# Reviewing a nanobody against a bacterial superoxide dismutase

An arginine sat next to a glutamate on a largely helical face of superoxide dismutase from Pseudomonadota, the target of this nanobody design run. All structures and binding outcomes here came from a predictive model, and none from an experiment.

Target sequence (possibly a single domain): MKTFVILTRRADGAAEHFKRLAKPEVLHVWQGFADGIVRAVHGLVAGPGAAFELESATFEEARDYIEALPYVRENLLHVQYCALKPFSDYEKLVSA

Starting nanobody: QVQLQESGGGLVQAGGSLRLSCAASGTGFTIIDDGWYRQAPGKEREFVAAIYLYDITAYADSVKGRFTISRDNAKNTVYLQMNSLKPEDTAVYYCAVVARLSGRRGRYTYWGQGTQVTVSS

Folding the sequences together gives this model.
């Protein structure tokens, strides 16, 4: 199943914490690509943050991966999960 | 599977020190990160300290300068040296590890049973 995850920086997070943890964070993301659980990651245009596209067997597997990220474990980010299904509304264009 | 055993808790006077240990056992895993969390009665569990790849450490602001996390990779054991203890440090302390399992995707977090630390004034 596919899950999109939006991670945004908390206002009370100190910049030095992000700098110290940046390398462990990137290594976790890299390993996620190698494992096939991370399909894409992009920065947010509107502000500090990232968007993840995850592929996993269950939603819990996706959540467990995200919760293990150093920035998330140290409560530096807000996390929003969007579990996804195929877009089927194009079927409404077909007369019954 | 990973099993965790904490030790080293107890009763200590304010200003004192304790050293917590957490030993990981089992097969088919590689530990990626080690950490300590604590929970006082009536409060949510909170982050205390973690050690990551390249021995990069992180601490909660409330314990910086007083607590030190370290690990012995040969023993799969993480330690928390707690100095200058305060009554506010009273809590059950839990170790947590993030591991990769052989043949599995993702990350898996394992928790110990907890060890009580009580700091009297």
């Amino acid at each position: 199943m596919k899950t999109f995850v939006i991670l945004t920086r908390r206002a009370d997070g100190a910049a030095e914490h992000f700098k110290r943890l940046a390398k462990p964070e990137v290594l976790h993301v890299w390993q996620g690509f190698a494992d096939g659980i991370v399909r894409a990651v992009h920065g947010l245009v509107a502000g500090p943050g990232a968007a993840f596209e995850l592929e996993s067997a269950t939603f819990e597997e996706a959540r467990d991966y995200i919760e293990a990220l150093p920035y998330v474990r140290e409560n530096l980010l807000h996390v929003q999960y969007c579990a996804l299904k195929p877009f089927s509304d194009y079927e409404k264009l077909v007369s019954a | 599977q990973v099993q965790l055993q904490e030790s080293g808790g107890g009763l200590v006077q304010a200003g004192g020190s304790l050293r917590l240990s957490c030993a990981a056992s089992g097969t088919g895993f590689t530990i990626i990160d080690d950490g300590w969390y604590r929970q006082a009665p009536g409060k949510e569990r909170e982050f205390v300290a973690a050690i990551y790849l390249y021995d990069i450490t992180a601490y909660a602001d409330s314990v910086k300068g007083r607590f030190t996390i370290s690990r012995d990779n040969a023993k799969n054991t993480v330690y928390l040296q707690m100095n200058s203890l305060k009554p506010e440090d009273t809590a059950v302390y839990y170790c947590a590890v993030v591991a990769r399992l052989s043949g599995r995707r993702g990350r898996y977090t394992y928790w110990g049973q907890g060890t009580q630390v009580t700091v009297s004034s």

A script chose the changes, and each trial was compared with the baseline, the best design up to then. Changed residues belong to the binder and their contact partners to the target. Numbering is sequential along each chain, not by an antibody scheme.

## Trial 1: Y52H

Tyr52 in CDR2 had no assignable contacts, because the starting design could not be placed reliably. With histidine there, predicted binding was reduced. The placement stayed uncertain, leaving no structural explanation.

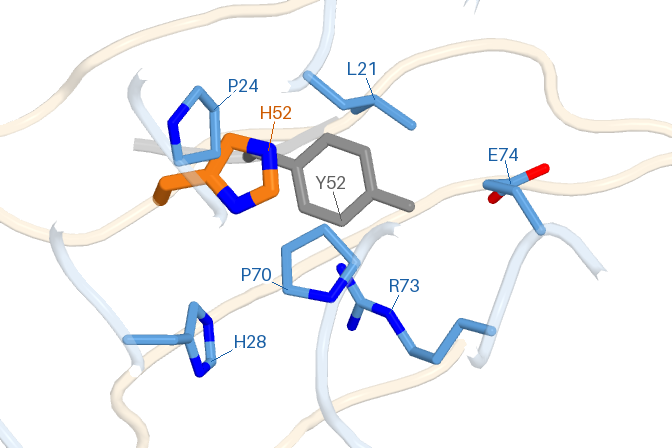
Y52H with the target's Leu21, Pro24 and Pro70, showing the old side chain in gray, the new one in orange and target residues in blue. The close-ups each come from a single predicted structure, whose polar contacts are dashed; some don't hold up in repeat predictions, and the text doesn't count them.

## Trial 2: V98W

Val98 in CDR3, also without known partners, became tryptophan. This was expected to enhance affinity, and it became the baseline. The nanobody now had a defined position, with Trp98 against the target's Ala68 and Arg73. Its broad ring probably covered surface that valine could not reach.

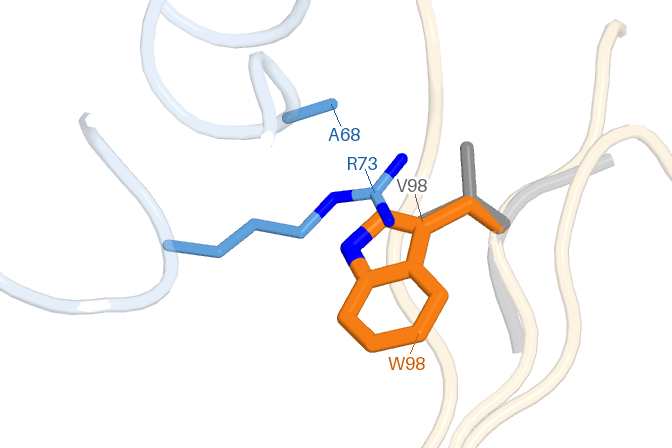
V98W with the target's Ala68 and Arg73.

## Trial 3: Y52D and I56Q

In CDR2, Tyr52 lay against the target's Leu21, Pro24 and Pro70, and Ile56 against Lys23 and Pro24. The variant was expected to be a much weaker binder, and its position became uncertain. Polar groups likely suited this greasy patch poorly, though neither change could be blamed alone.

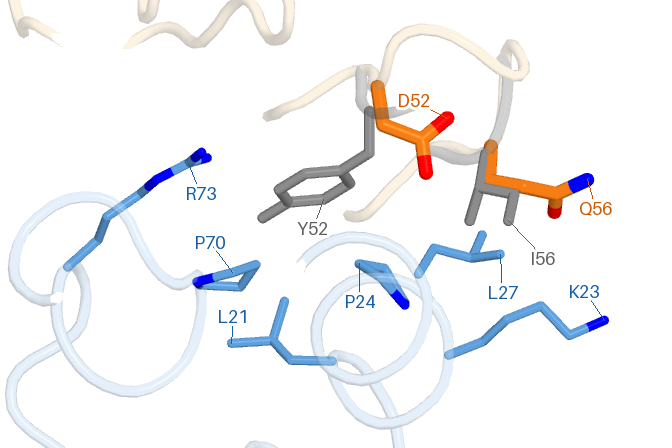
Y52D and I56Q overlaid on the earlier pose, with the target's Leu21, Lys23, Pro24 and Pro70.

## Trial 4: Y52V

Valine replaced Tyr52 on the same leucine and prolines. Predicted binding fell sharply, and no reliable placement remained. Hydrophobicity alone seemed insufficient, perhaps because valine was too short to span the patch.

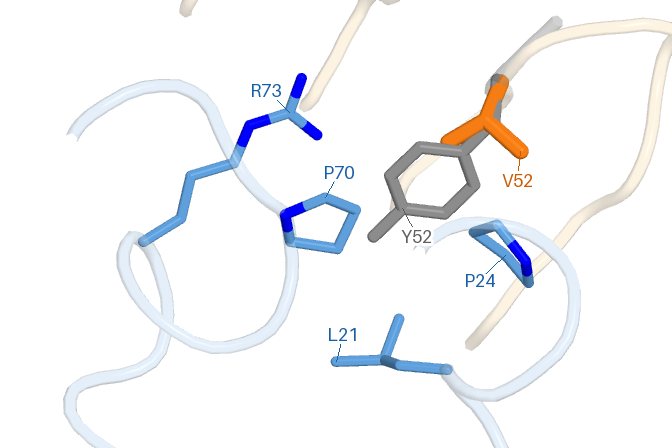
Y52V with the target's Leu21, Pro24 and Pro70.

## Trial 5: Y52Q

Glutamine took the place of Tyr52 over that patch. By the model, this variant was far less likely to bind, and it could not be positioned with confidence. Together, the substitutions here suggested a need for a large aromatic ring, which stacks well on proline.

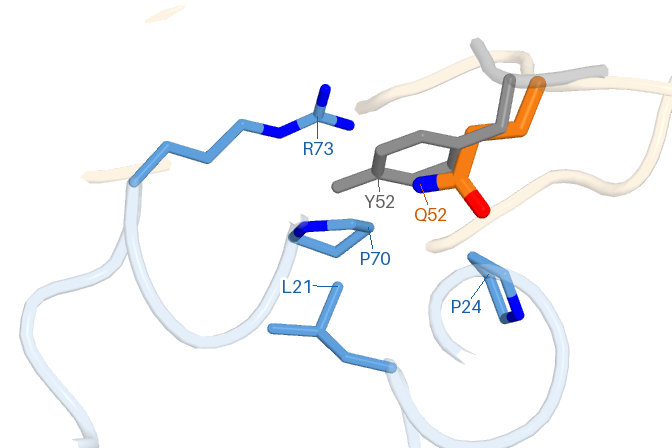
Y52Q with the target's Leu21, Pro24 and Pro70.

## Trial 6: D33Y, Y54K and R104D

Asp33 in CDR1 formed a salt bridge with the target's Arg73 and a hydrogen bond with His28. Tyr54 rested on Leu27, while Arg104 in CDR3 grazed Glu61. The combination was expected to reduce affinity greatly and left no dependable pose. Losing the salt bridge was one plausible cause, and bringing an acid near the target's Glu61 another.

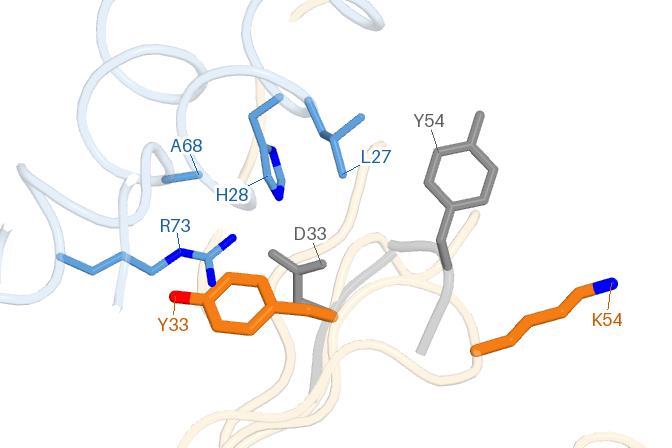
D33Y and Y54K overlaid on the earlier pose, with the target's Leu27, His28 and Arg73.

## Trial 7: D33Y, L53K and R105S

Besides Asp33, partner of the target's Arg73, this trial altered Leu53, which contacted Leu27, His28 and Gln31. It also replaced Arg105 in CDR3, which hydrogen-bonded to the backbone of Gly36 and Glu55. Predicted binding was greatly reduced, with no settled placement. Any of these losses could have been responsible.

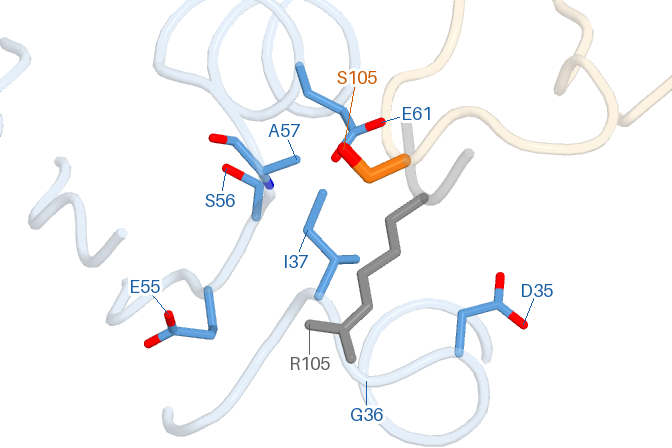
R105S overlaid on the earlier pose, with the target's Gly36, Ile37 and Glu55.

## Trial 8: R105Y

Along with those backbone bonds, Arg105 leaned on the target's Gly36 and Ile37, close to the like-charged Arg39. The tyrosine variant was expected to be a weaker binder, and its pose was uncertain. Tyrosine probably could not match arginine's ability to donate hydrogen bonds to several carbonyls.

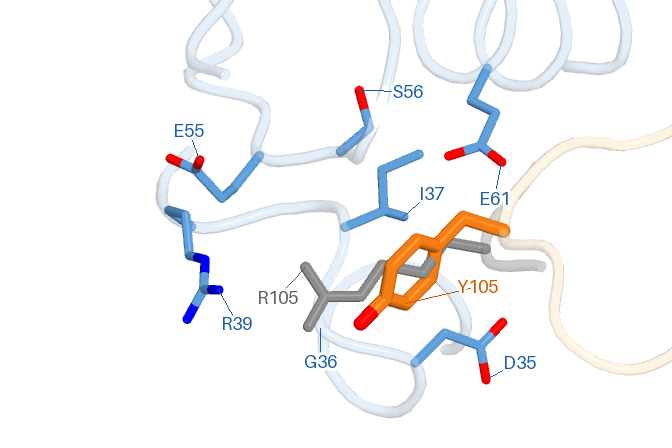
R105Y with the target's Gly36, Ile37, Arg39 and Glu55.

## Trial 9: D33N

Asp33, paired with the target's His28 and Arg73, became its neutral amide. This alone was expected to reduce affinity severely, and the model no longer placed the binder reliably. Since size hardly changed, the negative charge was probably what mattered.

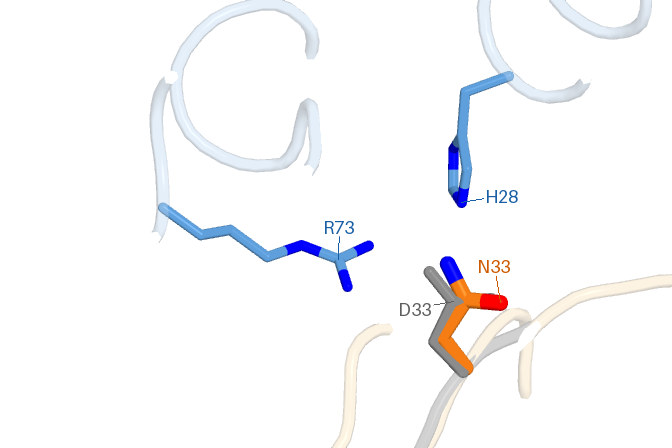
D33N overlaid on the earlier pose, with the target's His28 and Arg73.

## Trial 10: R104T and G106S

Arg104 only brushed the target's Glu61, and Gly106 lightly touched Ile37 and Glu61. Predicted binding was essentially unchanged, so the baseline stood. Thr104 hydrogen-bonded to Glu61 and Ser106 to Asp64, while the binder's Arg105 gained a bond to Asp35's backbone but stopped packing on Gly36. The new bonds may have merely replaced bonds to water.

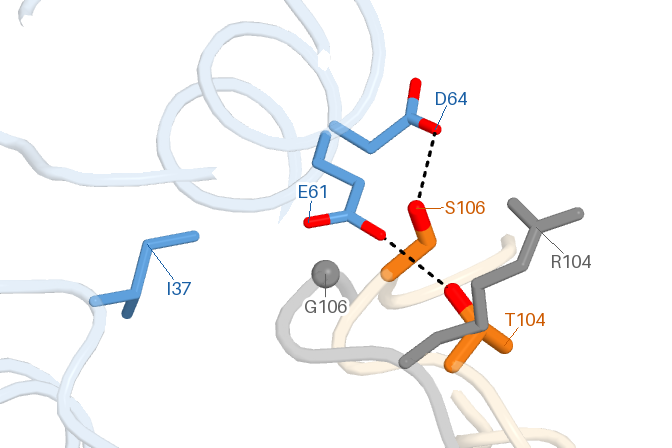
R104T and G106S with the target's Ile37, Glu61 and Asp64.

## Trial 11: W98I and R107Y

Trp98 covered the target's Ala68 and Arg73, while Arg107 in CDR3 made a salt bridge with Asp35 and lay along Tyr65 and Ala68. The variant was much less likely to bind, by the model, and had no trustworthy pose. Removing the tryptophan was a reasonable suspect given trial 2, but its effect was not isolated.

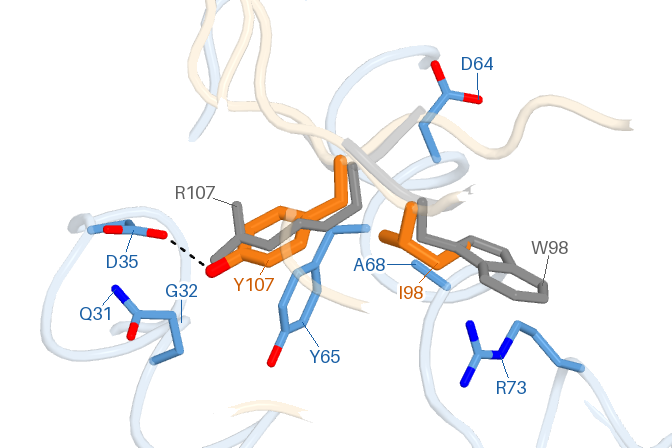
W98I and R107Y with the target's Asp35, Tyr65, Ala68 and Arg73.

## Trial 12: A58V and R104Y

Ala58 in CDR2 sat against the target's Arg20, and Arg104 made only glancing contact with Glu61. The pair was expected to enhance affinity greatly, and both changes entered the baseline. Val58 reached Leu21 as well as Arg20. Tyr104 lay across Glu61 and Asp64, hydrogen-bonding to the latter. Both probably filled underused space, with their separate shares unknown.

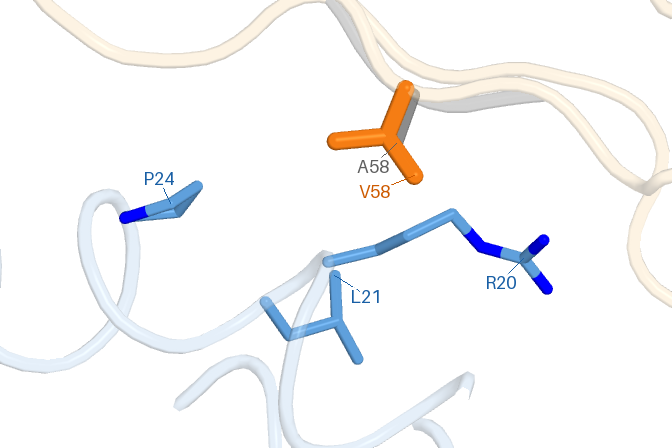
A58V with the target's Arg20, Leu21 and Pro24.

## Trial 13: D33E, R107W and Y108V

Asp33 engaged the target's His28 and Arg73. Arg107 bonded to Gln31 and Asp35 and rested on Tyr65 and Ala68, whereas Tyr108 had no steady partner. Predicted binding improved, and all three changes were carried forward.

Glu33 kept the Arg73 salt bridge without the His28 bond, Trp107 covered His28, Gln31 and Ala68, and Val108 skimmed Asp64. The binder's Tyr104 gained a bond to Glu60's backbone, while Leu53 left His28. Broader packing may have outweighed the lost polar contacts, but no change was tested alone.

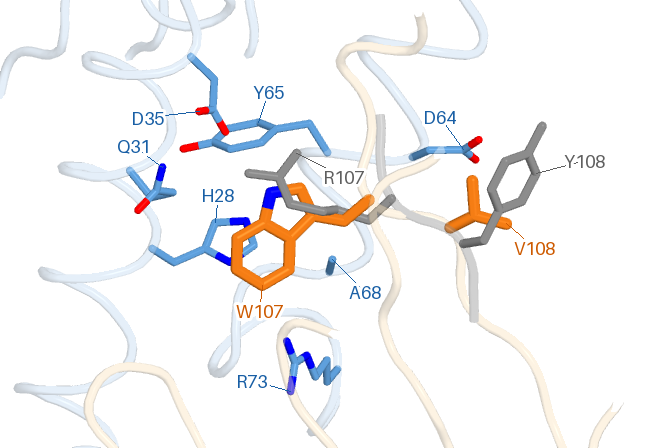
R107W and Y108V with the target's His28, Gln31, Asp64 and Ala68.

## Trial 14: I56P

Proline replaced Ile56, which rested on the target's Lys23. The result was expected to be a far weaker binder. Pro56 contacted Leu27 instead, the binder's Leu53 lost its hold on that residue, and Tyr54 gained a hydrogen bond to Gln31. Proline's rigid backbone may have distorted CDR2.

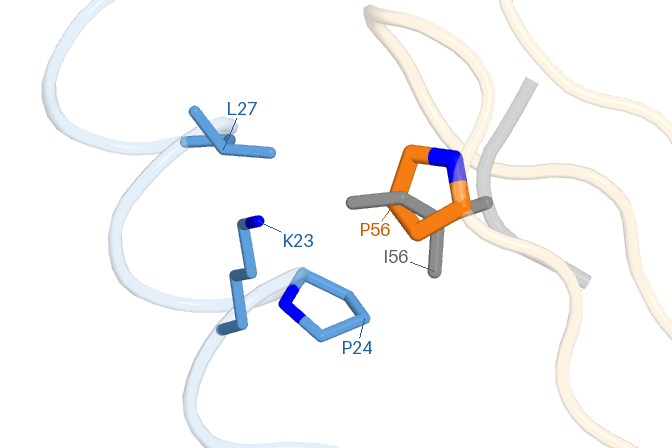
I56P with the target's Lys23, Pro24 and Leu27.

## Trial 15: L53E, V58S and W107L

Leu53 contacted the target's Leu27 and Gln31, Val58 met Arg20 and Leu21, and Trp107 covered His28, Gln31 and Ala68. Predicted binding dropped steeply. Glu53 and Ser58 scarcely reached their partners, and Leu107 lost Gln31. Despite some new contacts elsewhere, the binder's Tyr52 left Leu21 and Pro70, and its Asp61 lost a salt bridge to Arg20. The smaller or more polar side chains apparently loosened the interface together.

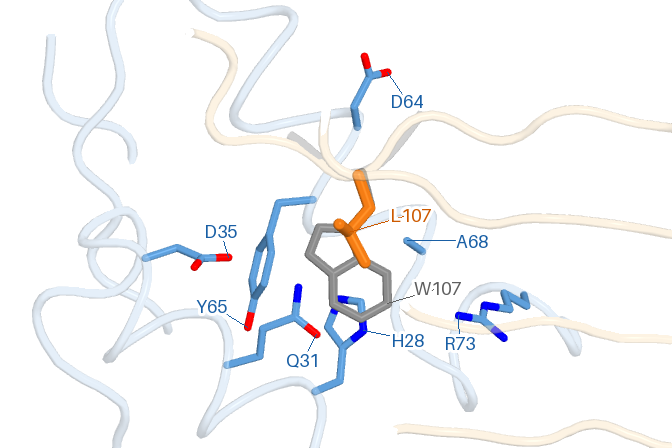
W107L with the target's His28, Gln31 and Ala68.

## Trial 16: W107Y

Trp107, spanning the target's His28, Gln31 and Ala68, became tyrosine. This was expected to reduce affinity. Tyr107 hydrogen-bonded to Asp35 and the binder's Glu33 to His28, but packing on Gln31 disappeared. The larger ring's coverage seemed worth more than the added bonds.

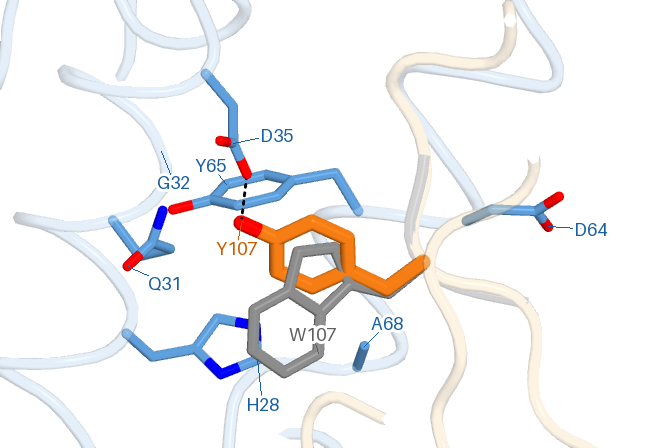
W107Y with the target's His28, Gln31, Asp35 and Ala68.

## Trial 17: Y52H, I56T and Y104N

Tyr52 occupied the target's leucine and proline patch, Ile56 touched Lys23, and Tyr104 engaged Glu60, Glu61 and Asp64. By the model, binding became far less likely, and the pose was unresolved. Each replacement was smaller, so lost packing was a plausible shared cause.

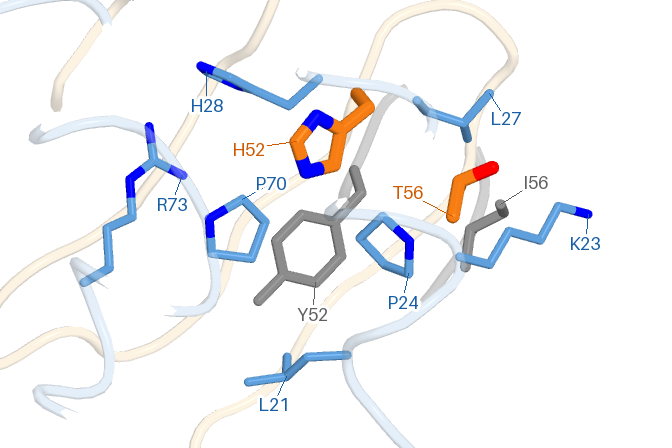
Y52H and I56T with the target's Leu21, Lys23, Pro24 and Pro70.

## Trial 18: Y54S and R105E

Tyr54 lay on the target's Leu27, and Arg105 bonded to the backbone of Gly36 and Glu55. These changes were expected to reduce affinity drastically, and no clear placement emerged. Glutamate could not donate those bonds and serine offered little packing, so either may have contributed.

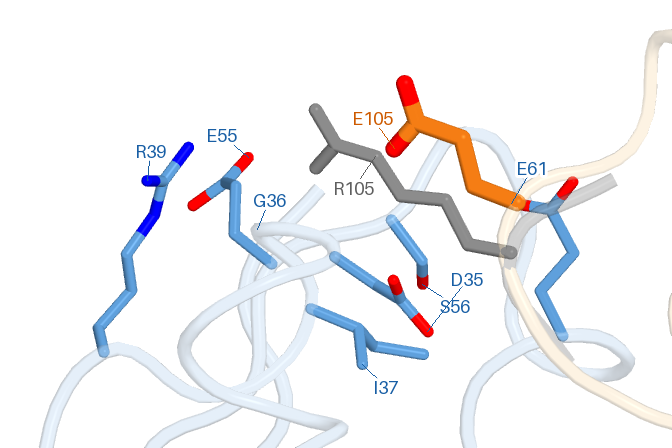
R105E overlaid on the earlier pose, with the target's Gly36, Arg39 and Glu55.

## Trial 19: E33Q, G106K and W107H

Glu33 paired with the target's Arg73, Gly106 lightly touched Ile37, Glu61, Asp64 and Tyr65, and Trp107 covered His28, Gln31 and Ala68. A much weaker binder was predicted, with no secure pose. Neutralizing position 33 echoed trial 9, though crowding by lysine or the smaller histidine ring could also have mattered.

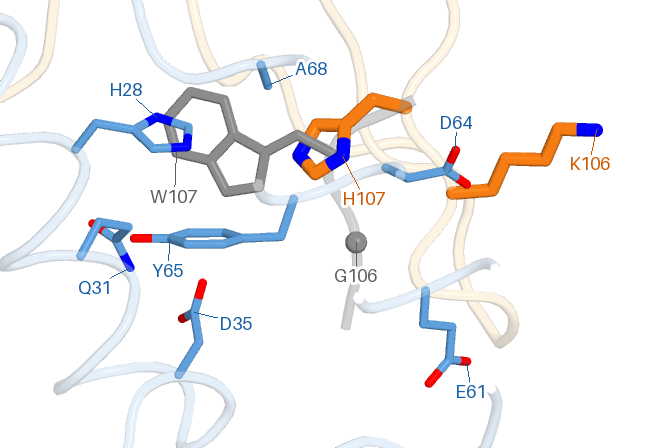
G106K and W107H with the target's His28, Gln31, Glu61 and Asp64.

## What the predictions favored

The best design came from trial 13 and carried D33E, A58V, V98W, R104Y, R107W and Y108V. Its modelled interface was confident, and its predicted binding far exceeded that of the start.

Final nanobody: QVQLQESGGGLVQAGGSLRLSCAASGTGFTIIEDGWYRQAPGKEREFVAAIYLYDITVYADSVKGRFTISRDNAKNTVYLQMNSLKPEDTAVYYCAVWARLSGYRGWVTYWGQGTQVTVSS

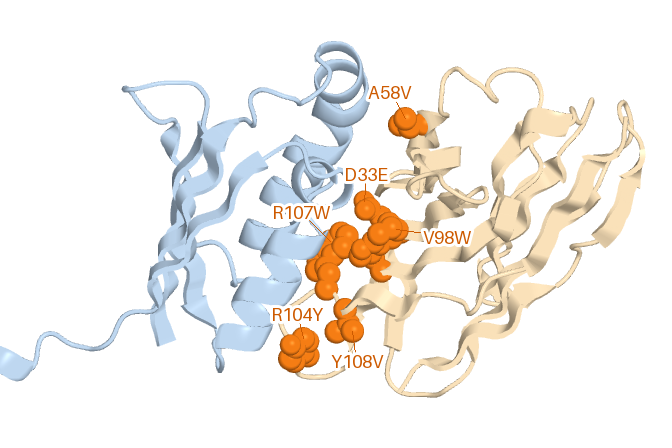
The final complex, with the target pale blue, the binder pale orange and side chains that differ from the start as orange spheres.

Single changes gave the clearest guidance. The predictions favored an acid at binder position 33 facing the target's Arg73, tyrosine at 52 over Leu21, Pro24 and Pro70, and arginine at 105 for the backbone of Gly36 and Glu55. They preferred tryptophan at 98 against Ala68 and Arg73, and at 107 across His28, Gln31 and Ala68.

Valine at 58 and tyrosine at 104 were supported only as a pair. Leu53, Tyr54 and Ile56 supplied further packing around the target's Lys23 and Leu27. Untested contacts included the binder's Tyr37 and Phe47 with Glu74, Asp61 with Arg20, and Arg100 with Asp35.

The predictions argued against neutralizing position 33, putting proline at 56, shrinking the aromatic residues, or trading nonpolar packing for extra hydrogen bonds.